Student: The target is a bacterial PhnB-like domain-containing protein: MTIEFEVEGQKFTALNGGPQFKFTESISFVVNCGTQEEVDYFWDKLTADGGQESQCGWLKDKFGLSWQIVPTVLIDMLHDKDSRKSEHVMQAMLQMQKIDIKKLKAAYAGK

The starting nanobody, numbered sequentially along its chain, is: EVQLVESGGGLVQAGESLRLSCAASGSIFSFFRTGWYRQPPGKQREGVAAIFRDGTTDYAESVKGRFAISKANAKNTVYLQMNSLRPEDTAVYYCKVDIVTLEYWGQGTQVTVSS

A model of the two together, with the target as the first chain:
């Protein structure tokens, strides 16, 4: 069975090789999001119908394929040369499943 | 900042074993993909082994069956067990962790395998 899907305007085809084959986290897709609304949309869509939430922006869809739903501001904050700000953001992210940009911004500001 | 410290390298004879350790500041290995890389003398850095968040592993063909990567999340440590070492395994071995799309590298540990 093959399934077509589209992410960010790009088409993909998934092949179901039967229950004897499993995806591993050795392969994952990264979805870069500009807003919390985009994060929420992909998170909900990809975990639907038997998907699984995981930590730090990771999830597995109903086919067992791994995704990372990443707000671009997270990458910028982790790159900040002020190691105290970037460490606060890292620690906040480690407590999340779906990434919450508002909480990242609060941690970045020291709140 | 993320800091990775490798240890366990040294000089050994062919056929012997070594166990490398990579210690991290903080509890990051349960959340992120980690790997071992090596740079042989005069050559480019190449991948050796990886361990993923779910515990699955992947290996370079040249080390498959001889090397084993593992992690102890409670100790914030990743290991590389290297068995049946060969002279071509001589290299500086590096630990790497991928945090989101960011790469963090250790300083490296020398492994030298004599005939």
């Amino acid at each position: 069975m093959t399934i077509e899907f589209e992410v960010e305007g790009q088409k993909f085809t998934a092949l179901n090789g039967g229950p004897q084959f499993k995806f591993t986290e050795s392969i994952s897709f990264v979805v870069n999001c500009g807003t919390q609304e985009e994060v929420d949309y992909f998170w909900d869509k990809l975990t639907a119908d038997g998907g699984q939430e995981s930590q730090c922006g990771w999830l597995k869809d109903k086919f067992g394929l791994s995704w990372q739903i990443v707000p671009t501001v997270l990458i910028d904050m982790l790159h900040d040369k002020d190691s105290r700000k970037s460490e606060h953001v890292m620690q906040a992210m480690l407590q999340m499943q779906k990434i919450d940009i508002k909480k990242l911004k609060a941690a970045y500001a020291g709140k | 900042e993320v800091q990775l410290v490798e240890s366990g390298g040294g000089l050994v004879q062919a056929g012997e074993s070594l166990r490398l350790s990579c210690a991290a500041s903080g509890s990051i290995f349960s959340f992120f993909r980690t790997g071992w890389y090596r740079q042989p003398p005069g050559k480019q850095r190449e991948g050796v082994a990886a361990i993923f968040r779910d515990g699955t592993t992947d290996y370079a063909e040249s080390v498959k069956g001889r090397f084993a990567i593992s992690k102890a999340n409670a100790k914030n440590t990743v290991y590389l067990q290297m068995n049946s070492l060969r002279p071509e395994d001589t290299a500086v071995y590096y630990c790497k962790v991928d945090i989101v799309t960011l790469e963090y590298w250790g300083q490296g540990t020398q492994v030298t395998v004599s005939s």

All structures and binding outcomes here are computed predictions, not measurements.

What does V100F/L102I do?

Tutor: Predicted affinity increases, making this the current lead. In CDR3, F100 keeps valine's contacts with target V70, I75 and M93 and adds L74, plausibly filling this hydrophobic patch better. I102, like leucine, rests against target L78 and H79. Neither replacement is tested alone.

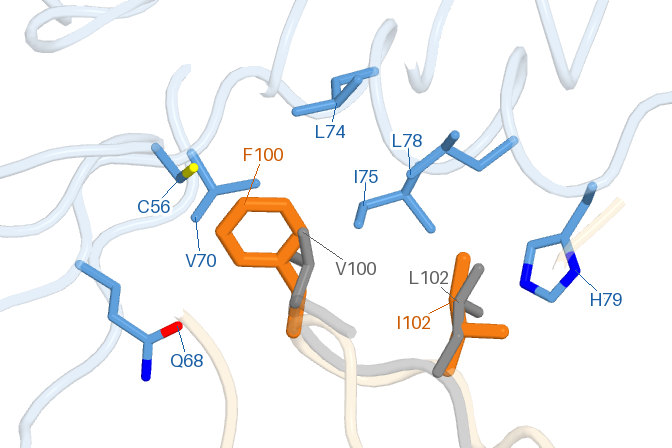
V100F/L102I near target V70, L74 and L78, with old side chains gray, new ones orange and target residues blue. Here and below, any dashes link polar atoms that lie close in one sampled model; a bond that most other predictions lack is treated as absent in the text.

Student: And F31K/I99V?

Tutor: Predicted affinity increases, and both are kept. In CDR1, K31 still lies against target Q55 and C56, but trades packing against target L94 for a hydrogen bond to its backbone, which may suit a long, polar-tipped side chain. The smaller V99 still reaches target M90.

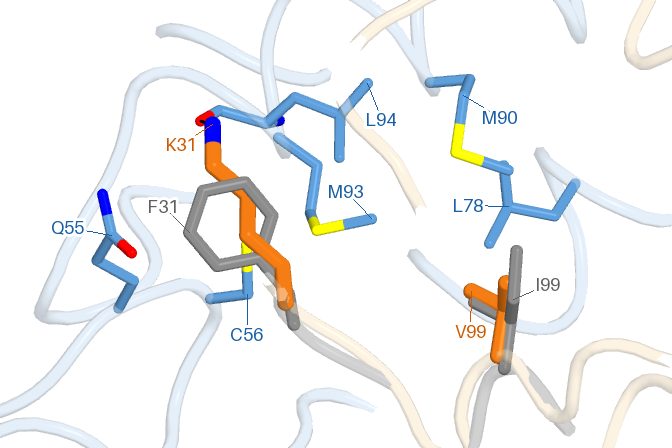
F31K/I99V beside target Q55, C56, M90 and L94.

Student: What about R53K/D54N in CDR2?

Tutor: Predicted affinity decreases, so the current lead stays. K53 preserves the salt bridge to target E25 but loses arginine's packing there and its hydrogen bond to target Q55. N54 still bonds to target E25, though without aspartate's backbone-mediated links.

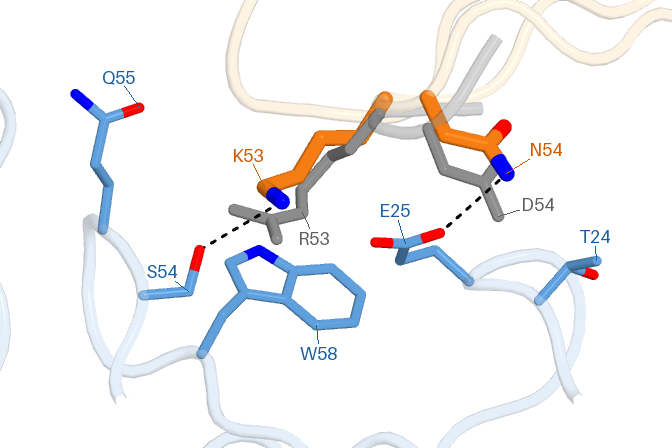
R53K/D54N beside target E25, S54 and Q55.

Student: How does D54M/I102F/Y104G fare?

Tutor: It lowers predicted affinity. M54 gives up the hydrogen bonds to target E25, and G104 has no side chain to cover target M90. Either loss could matter, while F102 keeps the same neighbours as isoleucine.

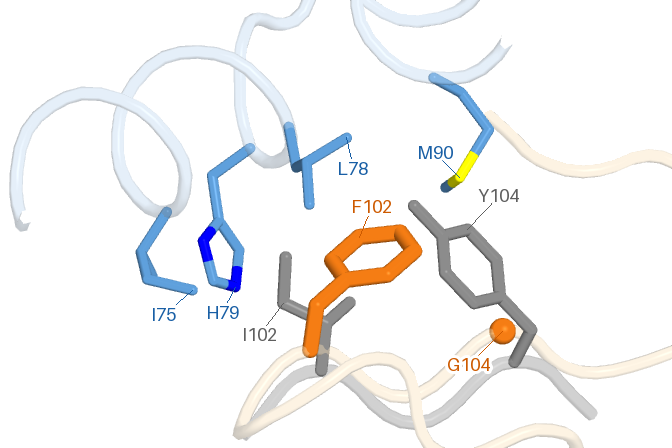
I102F/Y104G near target L78, H79 and M90.

Student: And F32D/V99Q?

Tutor: Predicted affinity decreases sharply, and the binder cannot be placed reliably. In the current lead, F32 meets target C56 and M93, and V99 meets target M90. These sulfur-containing, largely nonpolar neighbours probably offer poor compensation for stripping water from polar groups.

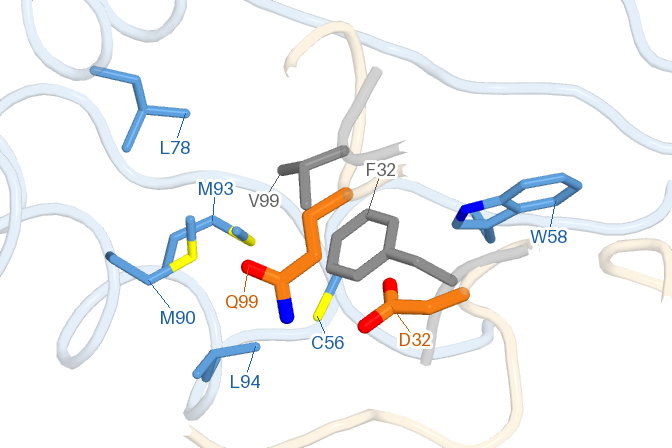
F32D/V99Q laid onto the earlier pose, near target C56, M90 and M93.

Student: What happens with K31L/Y104F?

Tutor: There is a decrease in predicted affinity. L31 touches target L94 but cannot make lysine's hydrogen bond to it, and F104 leaves target M90, only grazing L78. A new backbone hydrogen bond from L31 to target W58 apparently does not compensate.

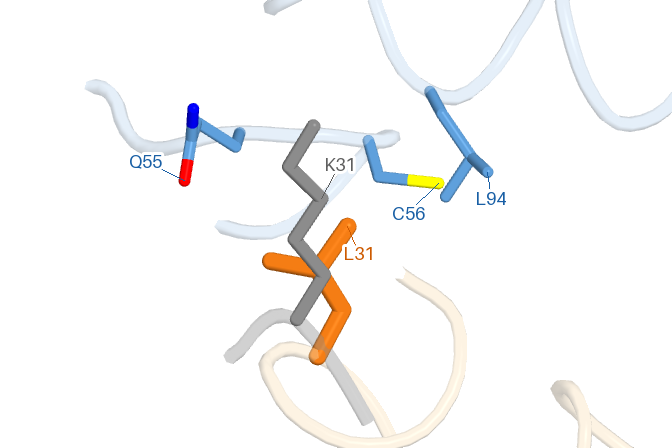
K31L beside target Q55, C56 and L94.

Student: And F32M/R33P in CDR1?

Tutor: This round increases predicted affinity and becomes the current lead. M32 retains phenylalanine's contacts with target C56 and M93. P33 settles against target W58, whereas arginine had no stable partner. Proline rings often sit well on aromatic faces, which may help here.

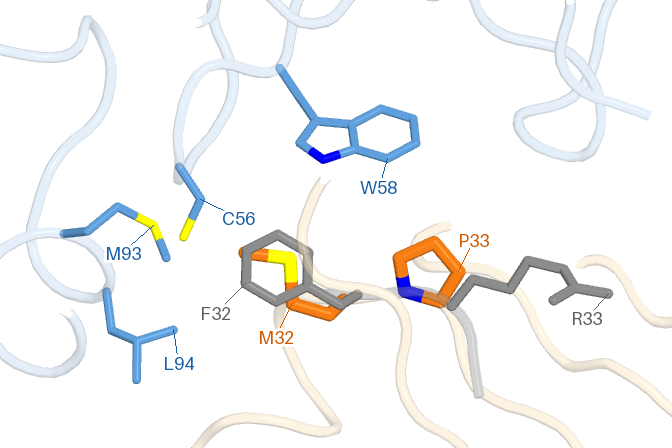
F32M/R33P near target C56, W58 and M93.

Student: What does R53K/D54H give?

Tutor: Predicted affinity decreases. K53 keeps the hydrogen bond to target S54 but loses the salt bridge to target E25 and the contact with W58. H54 bonds to target E25 without aspartate's backbone links, so removing a like charge is apparently not enough.

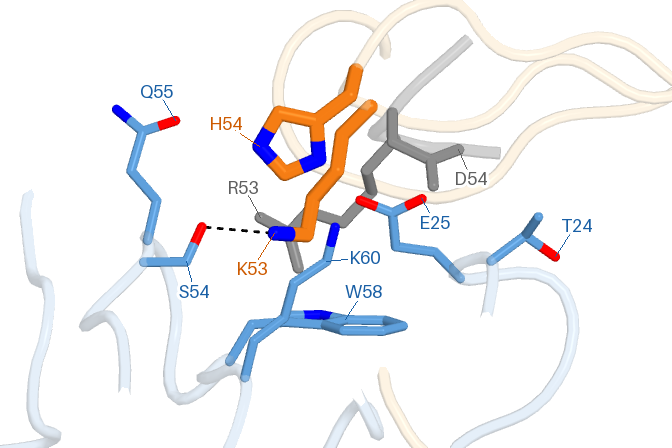
R53K/D54H near target E25, S54 and W58.

Student: And V99P/T101R in CDR3?

Tutor: Predicted affinity falls steeply. P99 still meets target M90 and R101 only skims the surface, but between them F100 loses target C56 and I75. Proline's rigidity or arginine's bulk may distort the loop.

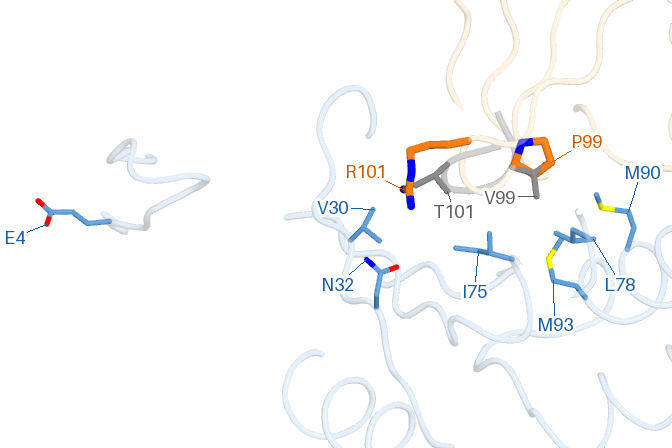
V99P/T101R near target V30, N32, I75 and M90.

Student: How about I28Y/P33I?

Tutor: The decrease in predicted affinity is large. Y28 gains hydrogen bonds to target E87 and Q91, and I33 reaches target E25 as well as W58. However, binder D54 loosens its hold on target E25, and binder T56 leaves target T24. Added bulk in CDR1 may come at CDR2's expense.

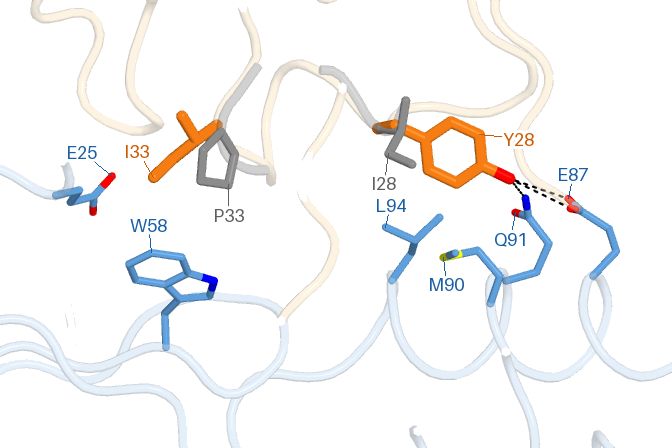
I28Y/P33I near target E25, W58, E87 and Q91.

Student: And R53E/T101A?

Tutor: Predicted affinity decreases greatly, and the binder shifts position. E53 keeps contact with target W58 but loses the salt bridge to E25 and the hydrogen bond to S54. Repulsion between the glutamates is a likely contributor. A101 gives up only a faint contact with target I75.

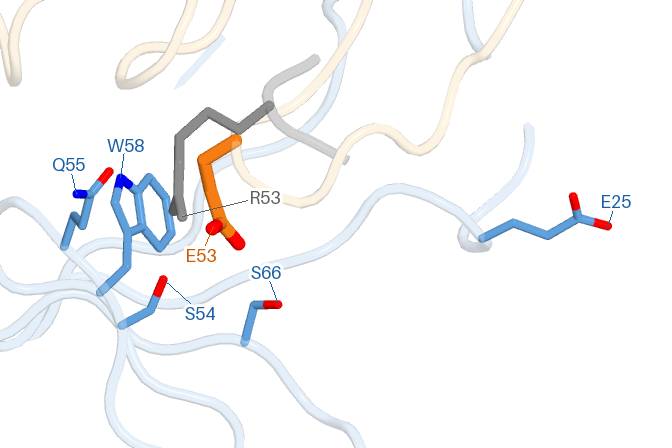
R53E beside target E25, S54 and W58.

Student: What comes of F52K/D54N/F100I?

Tutor: A steep drop in predicted affinity, with the binder sitting differently. K52 loses phenylalanine's packing against target E25 and S26, N54 disengages, and I100 no longer reaches target C56, L78 or M93. With both loops disturbed, no single replacement can be blamed.

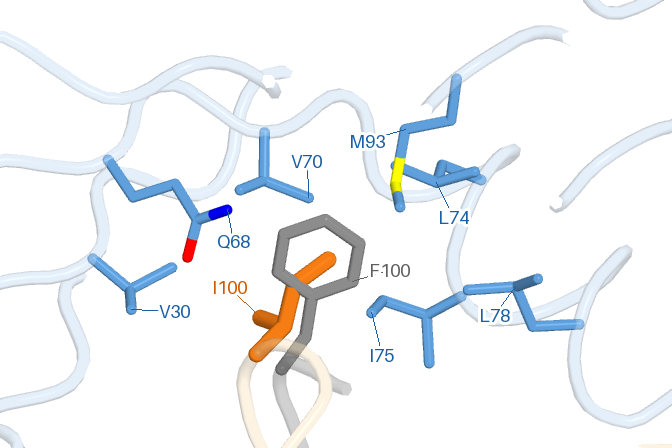
F100I among target V30, V70, L74 and I75.

Student: And R53H/F100L?

Tutor: Predicted affinity decreases sharply. H53 touches only target W58, without arginine's bonds to E25 and S54, and binder F52 and D54 also lose interactions with target E25. L100 stays against target V70, L74 and M93 but loses C56, I75 and L78.

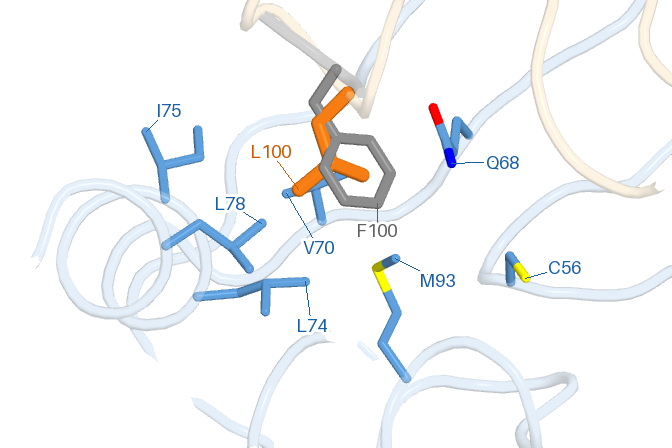
F100L among target Q68, V70, L74 and M93.

Student: What about K31W/Y104L?

Tutor: This pair decreases predicted affinity. W31 lies against target Q55 and C56 but lacks lysine's hydrogen bond to the target L94 backbone. L104 only brushes target M90, where tyrosine sits firmly.

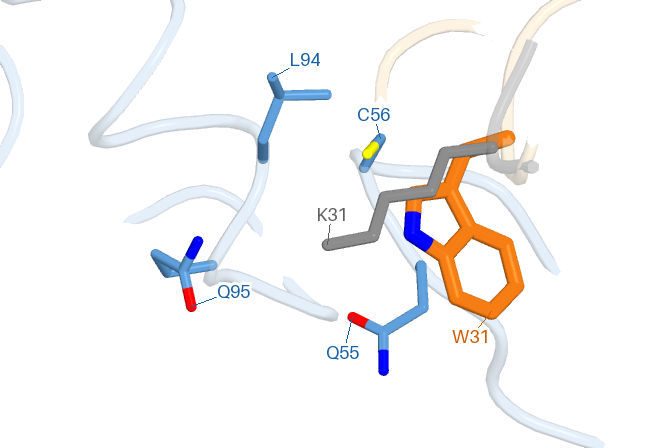
K31W beside target Q55, C56 and L94.

Student: And M32P/F52R?

Tutor: Predicted affinity drops greatly, and no dependable binding arrangement emerges. The current lead sets M32 against target C56 and M93, and F52 against target E25 and S26. Proline may bend CDR1 unfavorably, and arginine may substitute poorly for a flat ring.

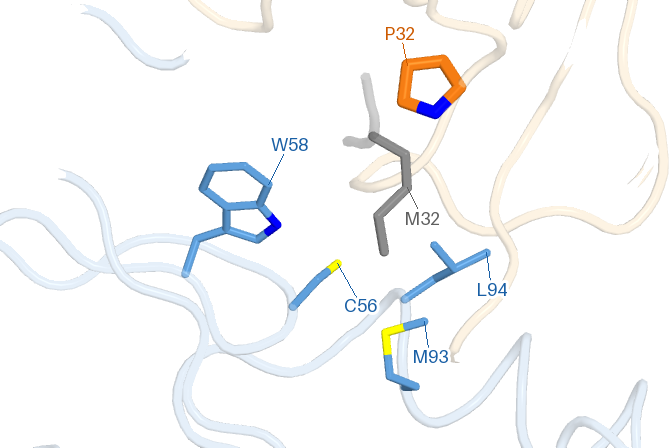
M32P laid onto the earlier pose, near target C56 and M93.

Student: How does I28L/F29L do?

Tutor: Predicted affinity increases, so both join the current lead. L28 rests against target L94, whereas isoleucine only grazes target M90. Position 29 has no lasting target contact before or after, so the contacts cannot explain any part it plays.

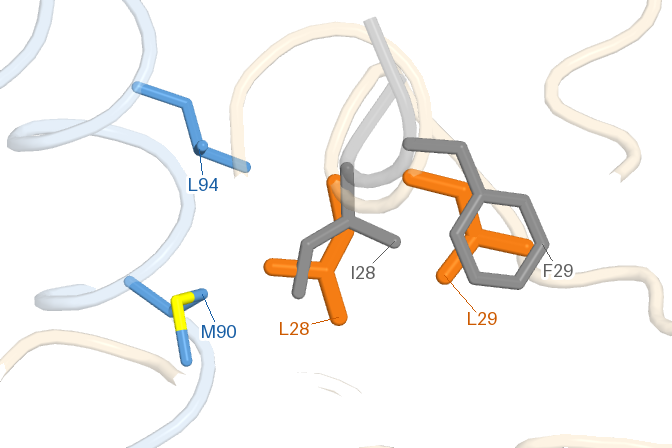
I28L/F29L with target M90 and L94.

Student: And R53H/D58L/F100H?

Tutor: Predicted affinity increases, and all three are kept. H100 exchanges much of phenylalanine's hydrophobic contact for hydrogen bonds to target Q68 and the C56 backbone. L58 meets target S26, where aspartate had no steady partner. H53 loses arginine's salt bridge but makes a backbone hydrogen bond with target E25 and touches Q55, while binder D54 gains a salt bridge to target K60. R53H also appears in a sharp decrease alongside F100L, so its effect may depend on its companions.

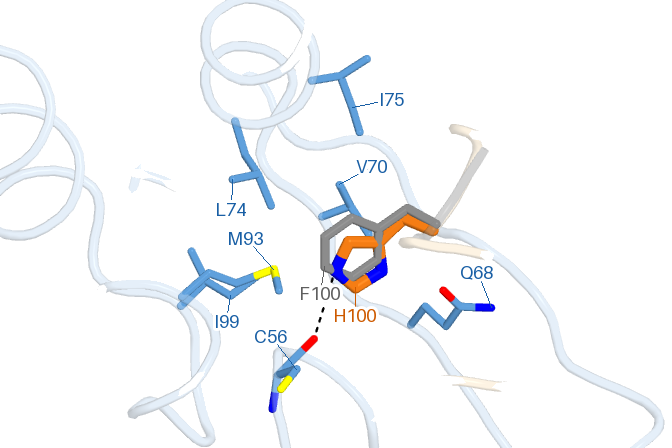
F100H among target C56, Q68 and V70.

Student: Which design is best overall?

Tutor: That last one, with predicted affinity far above the start. It carries I28L/F29L/F31K/F32M/R33P/R53H/D58L/I99V/V100H/L102I.

Its sequence is: EVQLVESGGGLVQAGESLRLSCAASGSLLSKMPTGWYRQPPGKQREGVAAIFHDGTTLYAESVKGRFAISKANAKNTVYLQMNSLRPEDTAVYYCKVDVHTIEYWGQGTQVTVSS

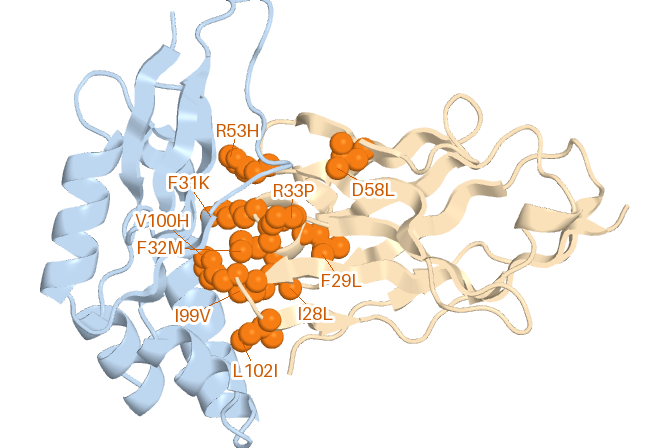
The final complex, with target pale blue, binder pale orange and side chains differing from the start as orange spheres.

Student: So what does this target want from a binder?

Tutor: Because replacements come in groups, individual preferences are inferences. In CDR1, the predictions favor lysine at 31 bonding to the target L94 backbone, a nonpolar side chain at 32 against target C56, and proline at 33 against target W58.

In CDR2, they favor phenylalanine at 52 over target E25 and S26, leucine at 58 beside it, and aspartate at 54, which hydrogen-bonds with target E25 despite their shared charge. Position 53 suits arginine, or histidine when L58 and H100 accompany it.

In CDR3, they favor V99 and Y104 against target M90, and I102 against target L78 and H79. Position 100 suits a ring, either phenylalanine for packing or histidine for hydrogen bonds.

The predictions disfavor combinations that put aspartate or proline at 32, glutamine or proline at 99, a positive charge at 52 or a negative one at 53, or that replace D54 or Y104. They also warn against gaining contacts in one loop while loosening another.